# A nanobody against TonB, one variant at a time

Let's begin with the surface our binder covers on TonB, an energy transducer from Algoriphagus. It spans strands bearing both hydrophobic side chains and arginines, along with neighboring helices and loops.

Here is the target: MKRVLRTSFTFLLTLGMMIYGVNALAQESTVSATEAHTLEQMPEPPGGMKDWMFSHLAKNLRYPETARDKGIEGTVIVKFIVEKDGSISEAQILRGIGGGCDEEAIRVLQLSPKWKAGVKDGATVRTEMRLPIRFKLG

And here is the starting nanobody: QVQLVESGGGLVQAGDSLRLSCAASGRTSEIFRMGWFRQAPGKERERVASIDSDGDDTDYADSVKGRFTISRDNAKRTLYLQMNTLKPEDTAVYYCAADTYYSPTYWGQGTQVTVSS

Numbering runs sequentially along each chain, with no antibody scheme. All structures and binding effects here are computed rather than measured, and may be mistaken. Replacements are always in the binder, and each variant is built on the best design so far, which we'll call the reference.

## 1. S103Q+P104W

We start in CDR3. S103 hydrogen-bonds to the target's A33, E128 and R130, and P104 rests on target A33. Benchmarked against the reference, this variant ranks far lower for predicted binding. No reliable pose emerges. Two larger side chains may crowd the site, though we can't apportion blame.

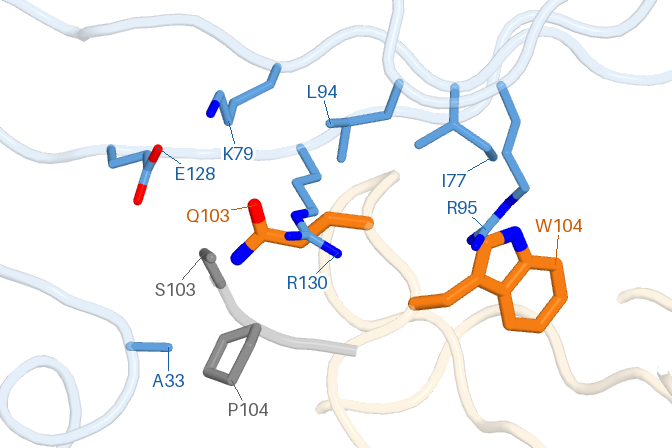
S103Q+P104W laid onto the earlier pose near target A33, E128 and R130, with old side chains gray, new ones orange and target residues blue. Each close-up shows one of several predicted models, with close polar atoms joined by dashes; the text goes by what most predictions agree on, which may be fewer bonds.

## 2. R33D+Y101V

R33, in CDR1, hydrogen-bonds to target T75. Y101, in CDR3, lies against target M49, L131 and P132 and pairs its backbone with R130. Evaluated for binding, the pair gets a strongly unfavorable prediction. Its placement is uncertain. Valine probably cannot fill the ring's space, but R33D may contribute too.

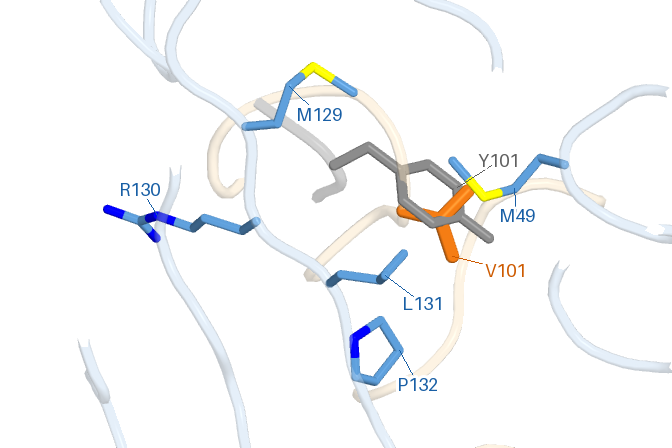
Y101V beside target M49, R130, L131 and P132.

## 3. F32L

F32, in CDR1, nestles against the target's I77, R130 and P132. For F32L, the computed binding call is much weaker than the reference. The variant finds no convincing pose. Leucine is still hydrophobic, so this lone replacement suggests that the ring's size and flat shape matter.

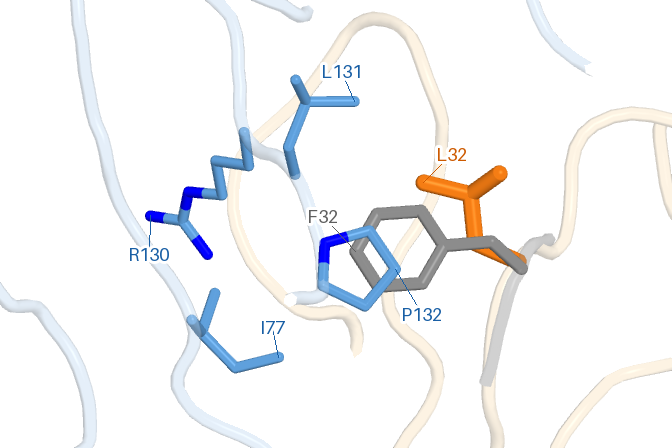
F32L laid onto the earlier pose by target I77, R130 and P132.

## 4. D57N

D57, in CDR2, leans on target R134. Once D57N is made, the predicted interaction is strengthened, and this becomes our reference.

N57 still leans on R134, now without a charge. Elsewhere, binder D99 gains contact with target I77, while a few contacts fade, including binder T105's hydrogen bond to target R130. These shifts don't clearly explain the gain.

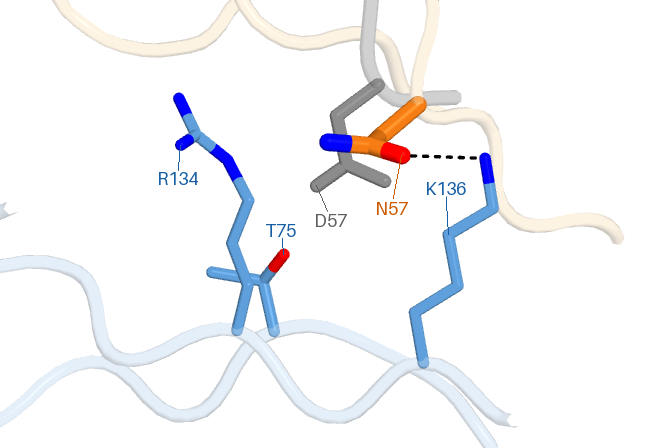
D57N with target T75, R134 and K136.

## 5. F32Y+Y101V

F32 sits on target I77, R130 and P132, while Y101 touches target L131 and bonds to the backbone of R130. Change both, and the modelled hold is far looser. We get no dependable pose. Either the added hydroxyl or the missing ring could be responsible.

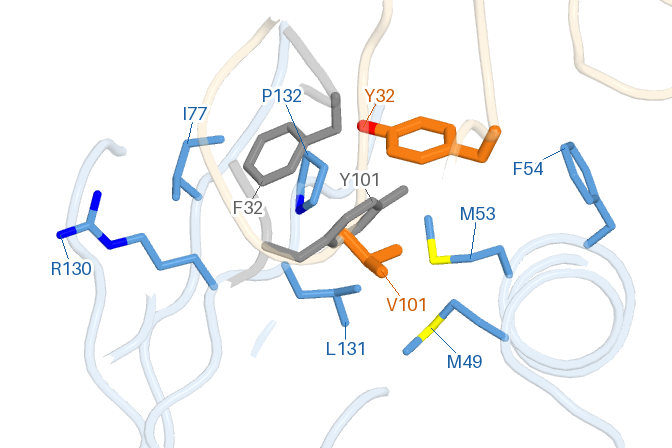
F32Y+Y101V among target M49, I77, R130, L131 and P132.

## 6. F32N+D52A

This pairs F32, on its usual patch, with CDR2's D52, which in the reference only grazes target T75. Against the reference, the variant ranks far lower for predicted binding. It has no trustworthy pose. A small polar asparagine seems poorly suited to isoleucine and proline, though D52A isn't tested separately.

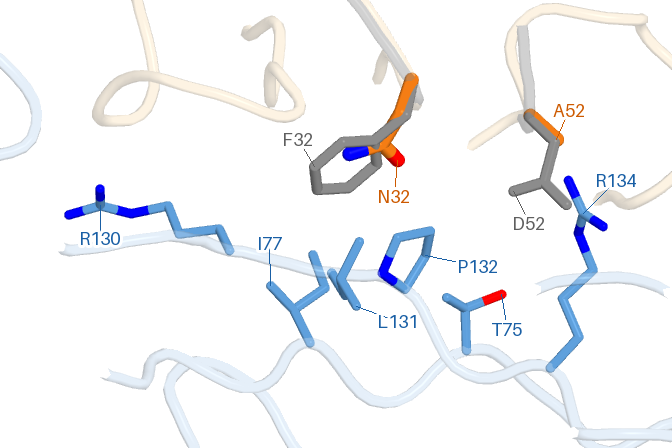
F32N+D52A laid onto the earlier pose near target T75, I77, P132 and R134.

## 7. F32P+D99K

Alongside F32 we replace CDR3's D99, which touches target I77 and forms a salt bridge with target R95. The predicted effect on binding is strongly unfavorable. The pose is unresolved. Proline removes the aromatic ring and constrains the backbone, and lysine would bring positive charge toward an arginine; either could hurt.

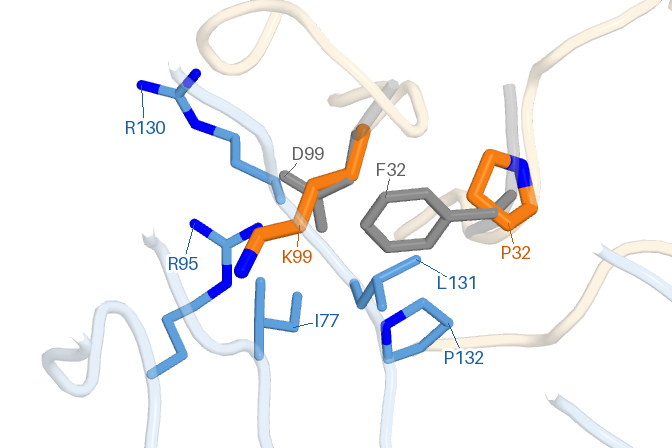
F32P+D99K laid onto the earlier pose by target I77, R95 and P132.

## 8. D99E+Y102F

D99 contacts target I77 and R95. Its CDR3 neighbor Y102 lies on target A36, M42 and M129 and hydrogen-bonds to the backbone of P43. For this pair, the computed binding call is much weakened.

Here we do have a pose. E99 keeps the salt bridge but leaves I77. F102 stays on the methionines and touches P43, but has no hydroxyl to bond with it. Binder R33 also comes close to target R95, a like charge. Together these may outweigh a new salt bridge from binder D54 to target R134.

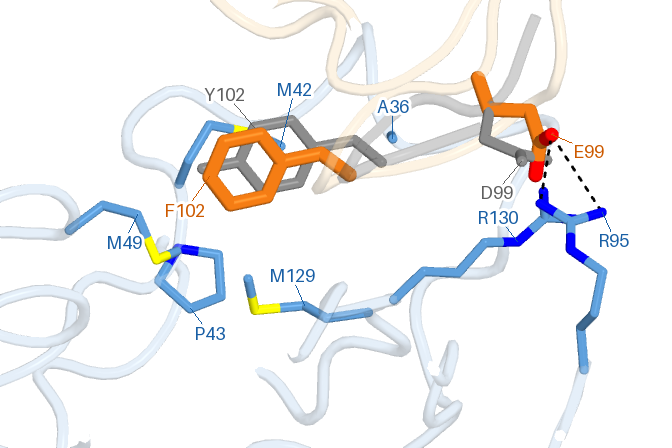
D99E+Y102F with target M42, P43, R95 and M129.

## 9. R33E+D99F

In the reference, R33 rests against target T75, and D99 touches target I77 while pairing with R95. With both replacements made, the predicted interaction is strengthened. We carry them forward.

Notice the exchange of jobs. E33 takes over the salt bridge to R95, and F99 offers I77 a hydrophobic ring. Binder Y101 also regains target P132. That division of labor plausibly outweighs framework R47 now lying near target R95, but neither replacement earns the credit alone.

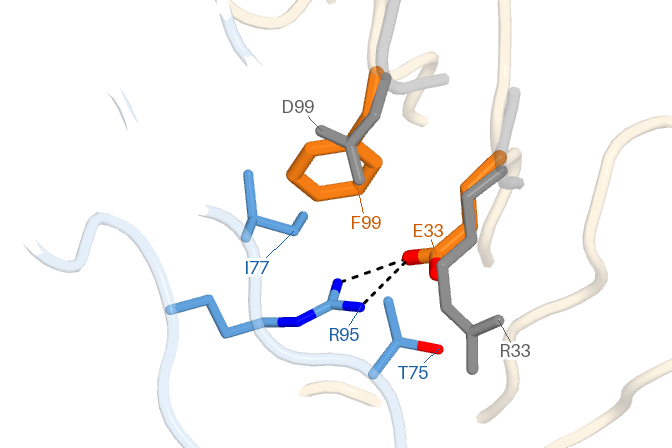
R33E+D99F with target T75, I77 and R95.

## 10. F32Y

F32 still sits against target I77, R130 and P132. The change is a single hydroxyl, and the expected hold is far looser. No reliable pose is found. Being aromatic is apparently not enough: the site may lack room, or a bonding partner, for that hydroxyl.

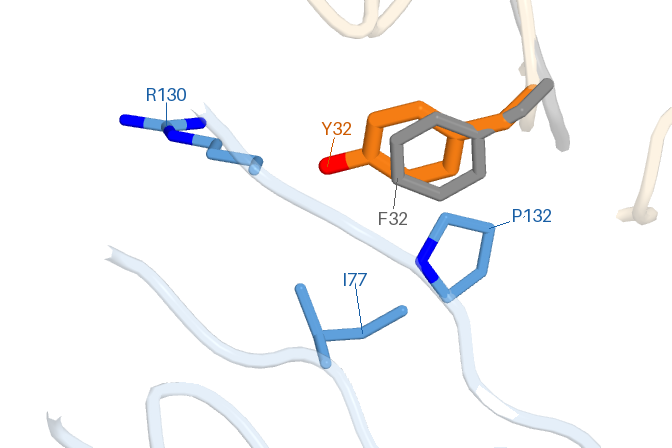
F32Y beside target I77, R130 and P132.

## 11. F32L+P104M

F32 covers the same patch, and P104 touches target A33. Benchmarked against the reference, this variant ranks far lower for predicted binding. Its placement is uncertain. F32L alone did similar damage earlier, so we learn little about methionine, except that it offers no rescue.

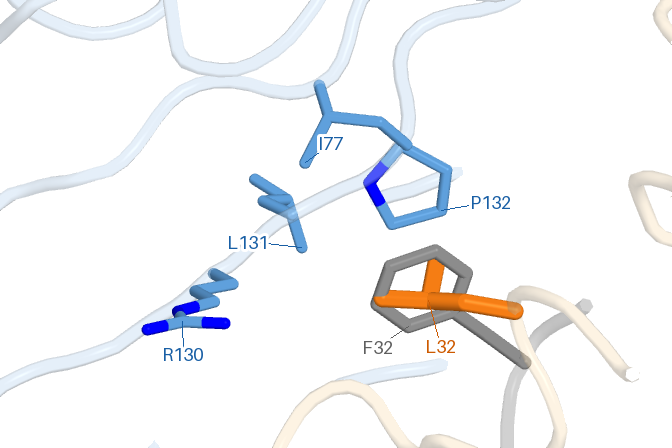
F32L beside target I77, R130, L131 and P132.

## 12. N57L+T100D

In the current reference, N57 touches target R134 and hydrogen-bonds to K136, while CDR3's T100 just brushes target R130. Evaluated for binding, the pair gets a strongly unfavorable prediction.

L57 touches both R134 and K136 but cannot make that hydrogen bond, and D100 finds no lasting partner. Those shortcomings may explain the drop, even though binder F32 and D52 gain polar contacts with target R134.

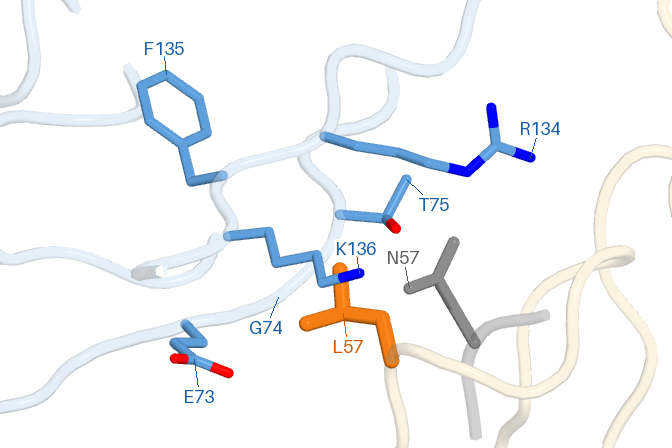
N57L with target R134, F135 and K136.

## 13. D59N+S103T

D59, in CDR2, forms a salt bridge with target R134, and S103 has a backbone hydrogen bond with target R130. The computed binding call here is much weaker than the reference.

N59 loses steady contact, while T103 touches target E128 and bonds to R130. The whole binder shifts, parting N57 from target K136 and F99 from target I77. The lost charge or threonine's extra methyl could drive that movement.

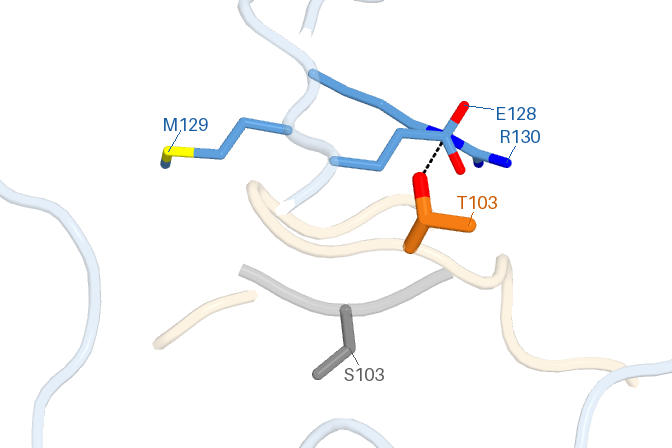
S103T near target E128, M129 and R130, with the old binder laid onto the new pose.

## 14. S103D+P104D

S103 makes its backbone hydrogen bond with target R130, and P104 rests on target A33. Once both become aspartate, the predicted interaction is strengthened, giving us a new reference.

D103 preserves the backbone bond. D104 stays on A33 and adds a salt bridge to R130, which may more than pay for the target's negative E128 nearby. The gain belongs to the pair.

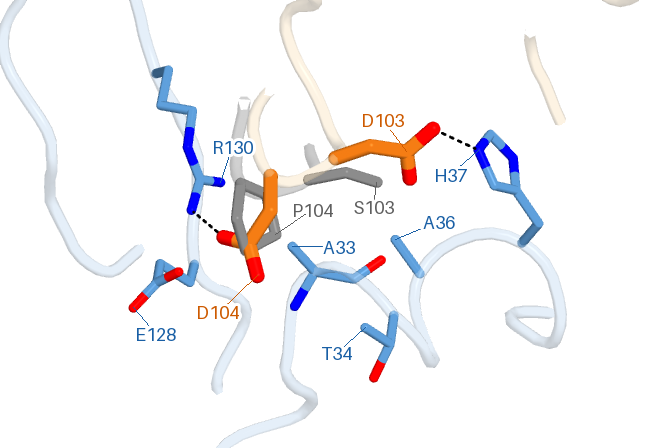
S103D+P104D with target A33, E128 and R130.

## 15. Y101K+Y102R

Y101 lies on target M49 and L131, with its backbone bonded to R130, and Y102 lies on target M42 and M129. Change both to basic residues, and the modelled hold is far looser. No convincing pose remains. Charged chains likely make poor partners for this hydrophobic patch, especially beside an arginine.

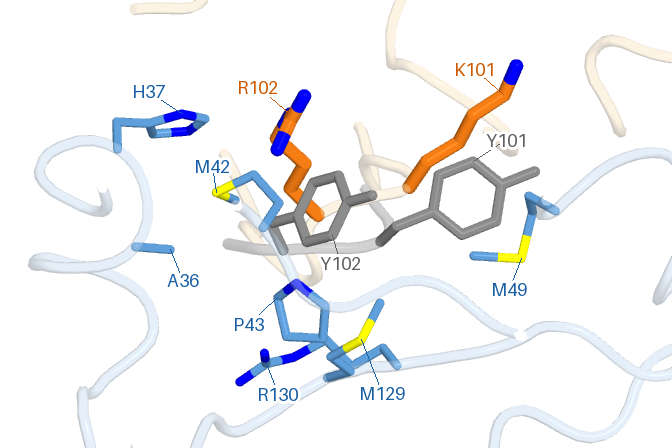
Y101K+Y102R laid onto the earlier pose near target M42, M49, M129 and R130.

## What this target wants

The best design is variant 14, carrying R33E+D57N+D99F+S103D+P104D: QVQLVESGGGLVQAGDSLRLSCAASGRTSEIFEMGWFRQAPGKERERVASIDSDGDNTDYADSVKGRFTISRDNAKRTLYLQMNTLKPEDTAVYYCAAFTYYDDTYWGQGTQVTVSS

Its predicted binding ranks far above the starting design's, with moderate confidence in the interface.

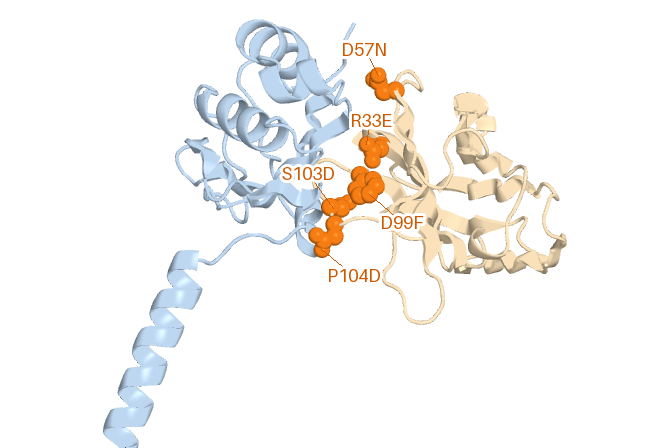
The whole final complex, with the target pale blue, the binder pale orange and side chains that differ from the start as orange spheres.

The predictions favor a core of aromatic rings. Keep phenylalanine at binder position 32, against target I77, R130 and P132, where even leucine or tyrosine alone is costly. Keep Y101 on target M49 and L131, with its backbone bond to R130, and Y102 on target M42 and M129, remembering that these tyrosines were only replaced alongside other changes. Add F99 on target I77 together with E33.

Around that core, the predictions favor acids facing the target's arginines: E33 toward R95, D59 toward R134, and D104, accompanied by D103, toward R130. Acid isn't preferred everywhere, though, since neutral asparagine does best among the residues tried at 57, near target R134 and K136.

They argue against giving up the core rings and, more tentatively, against bulky pairs at 103 and 104 or new positive charges in CDR3.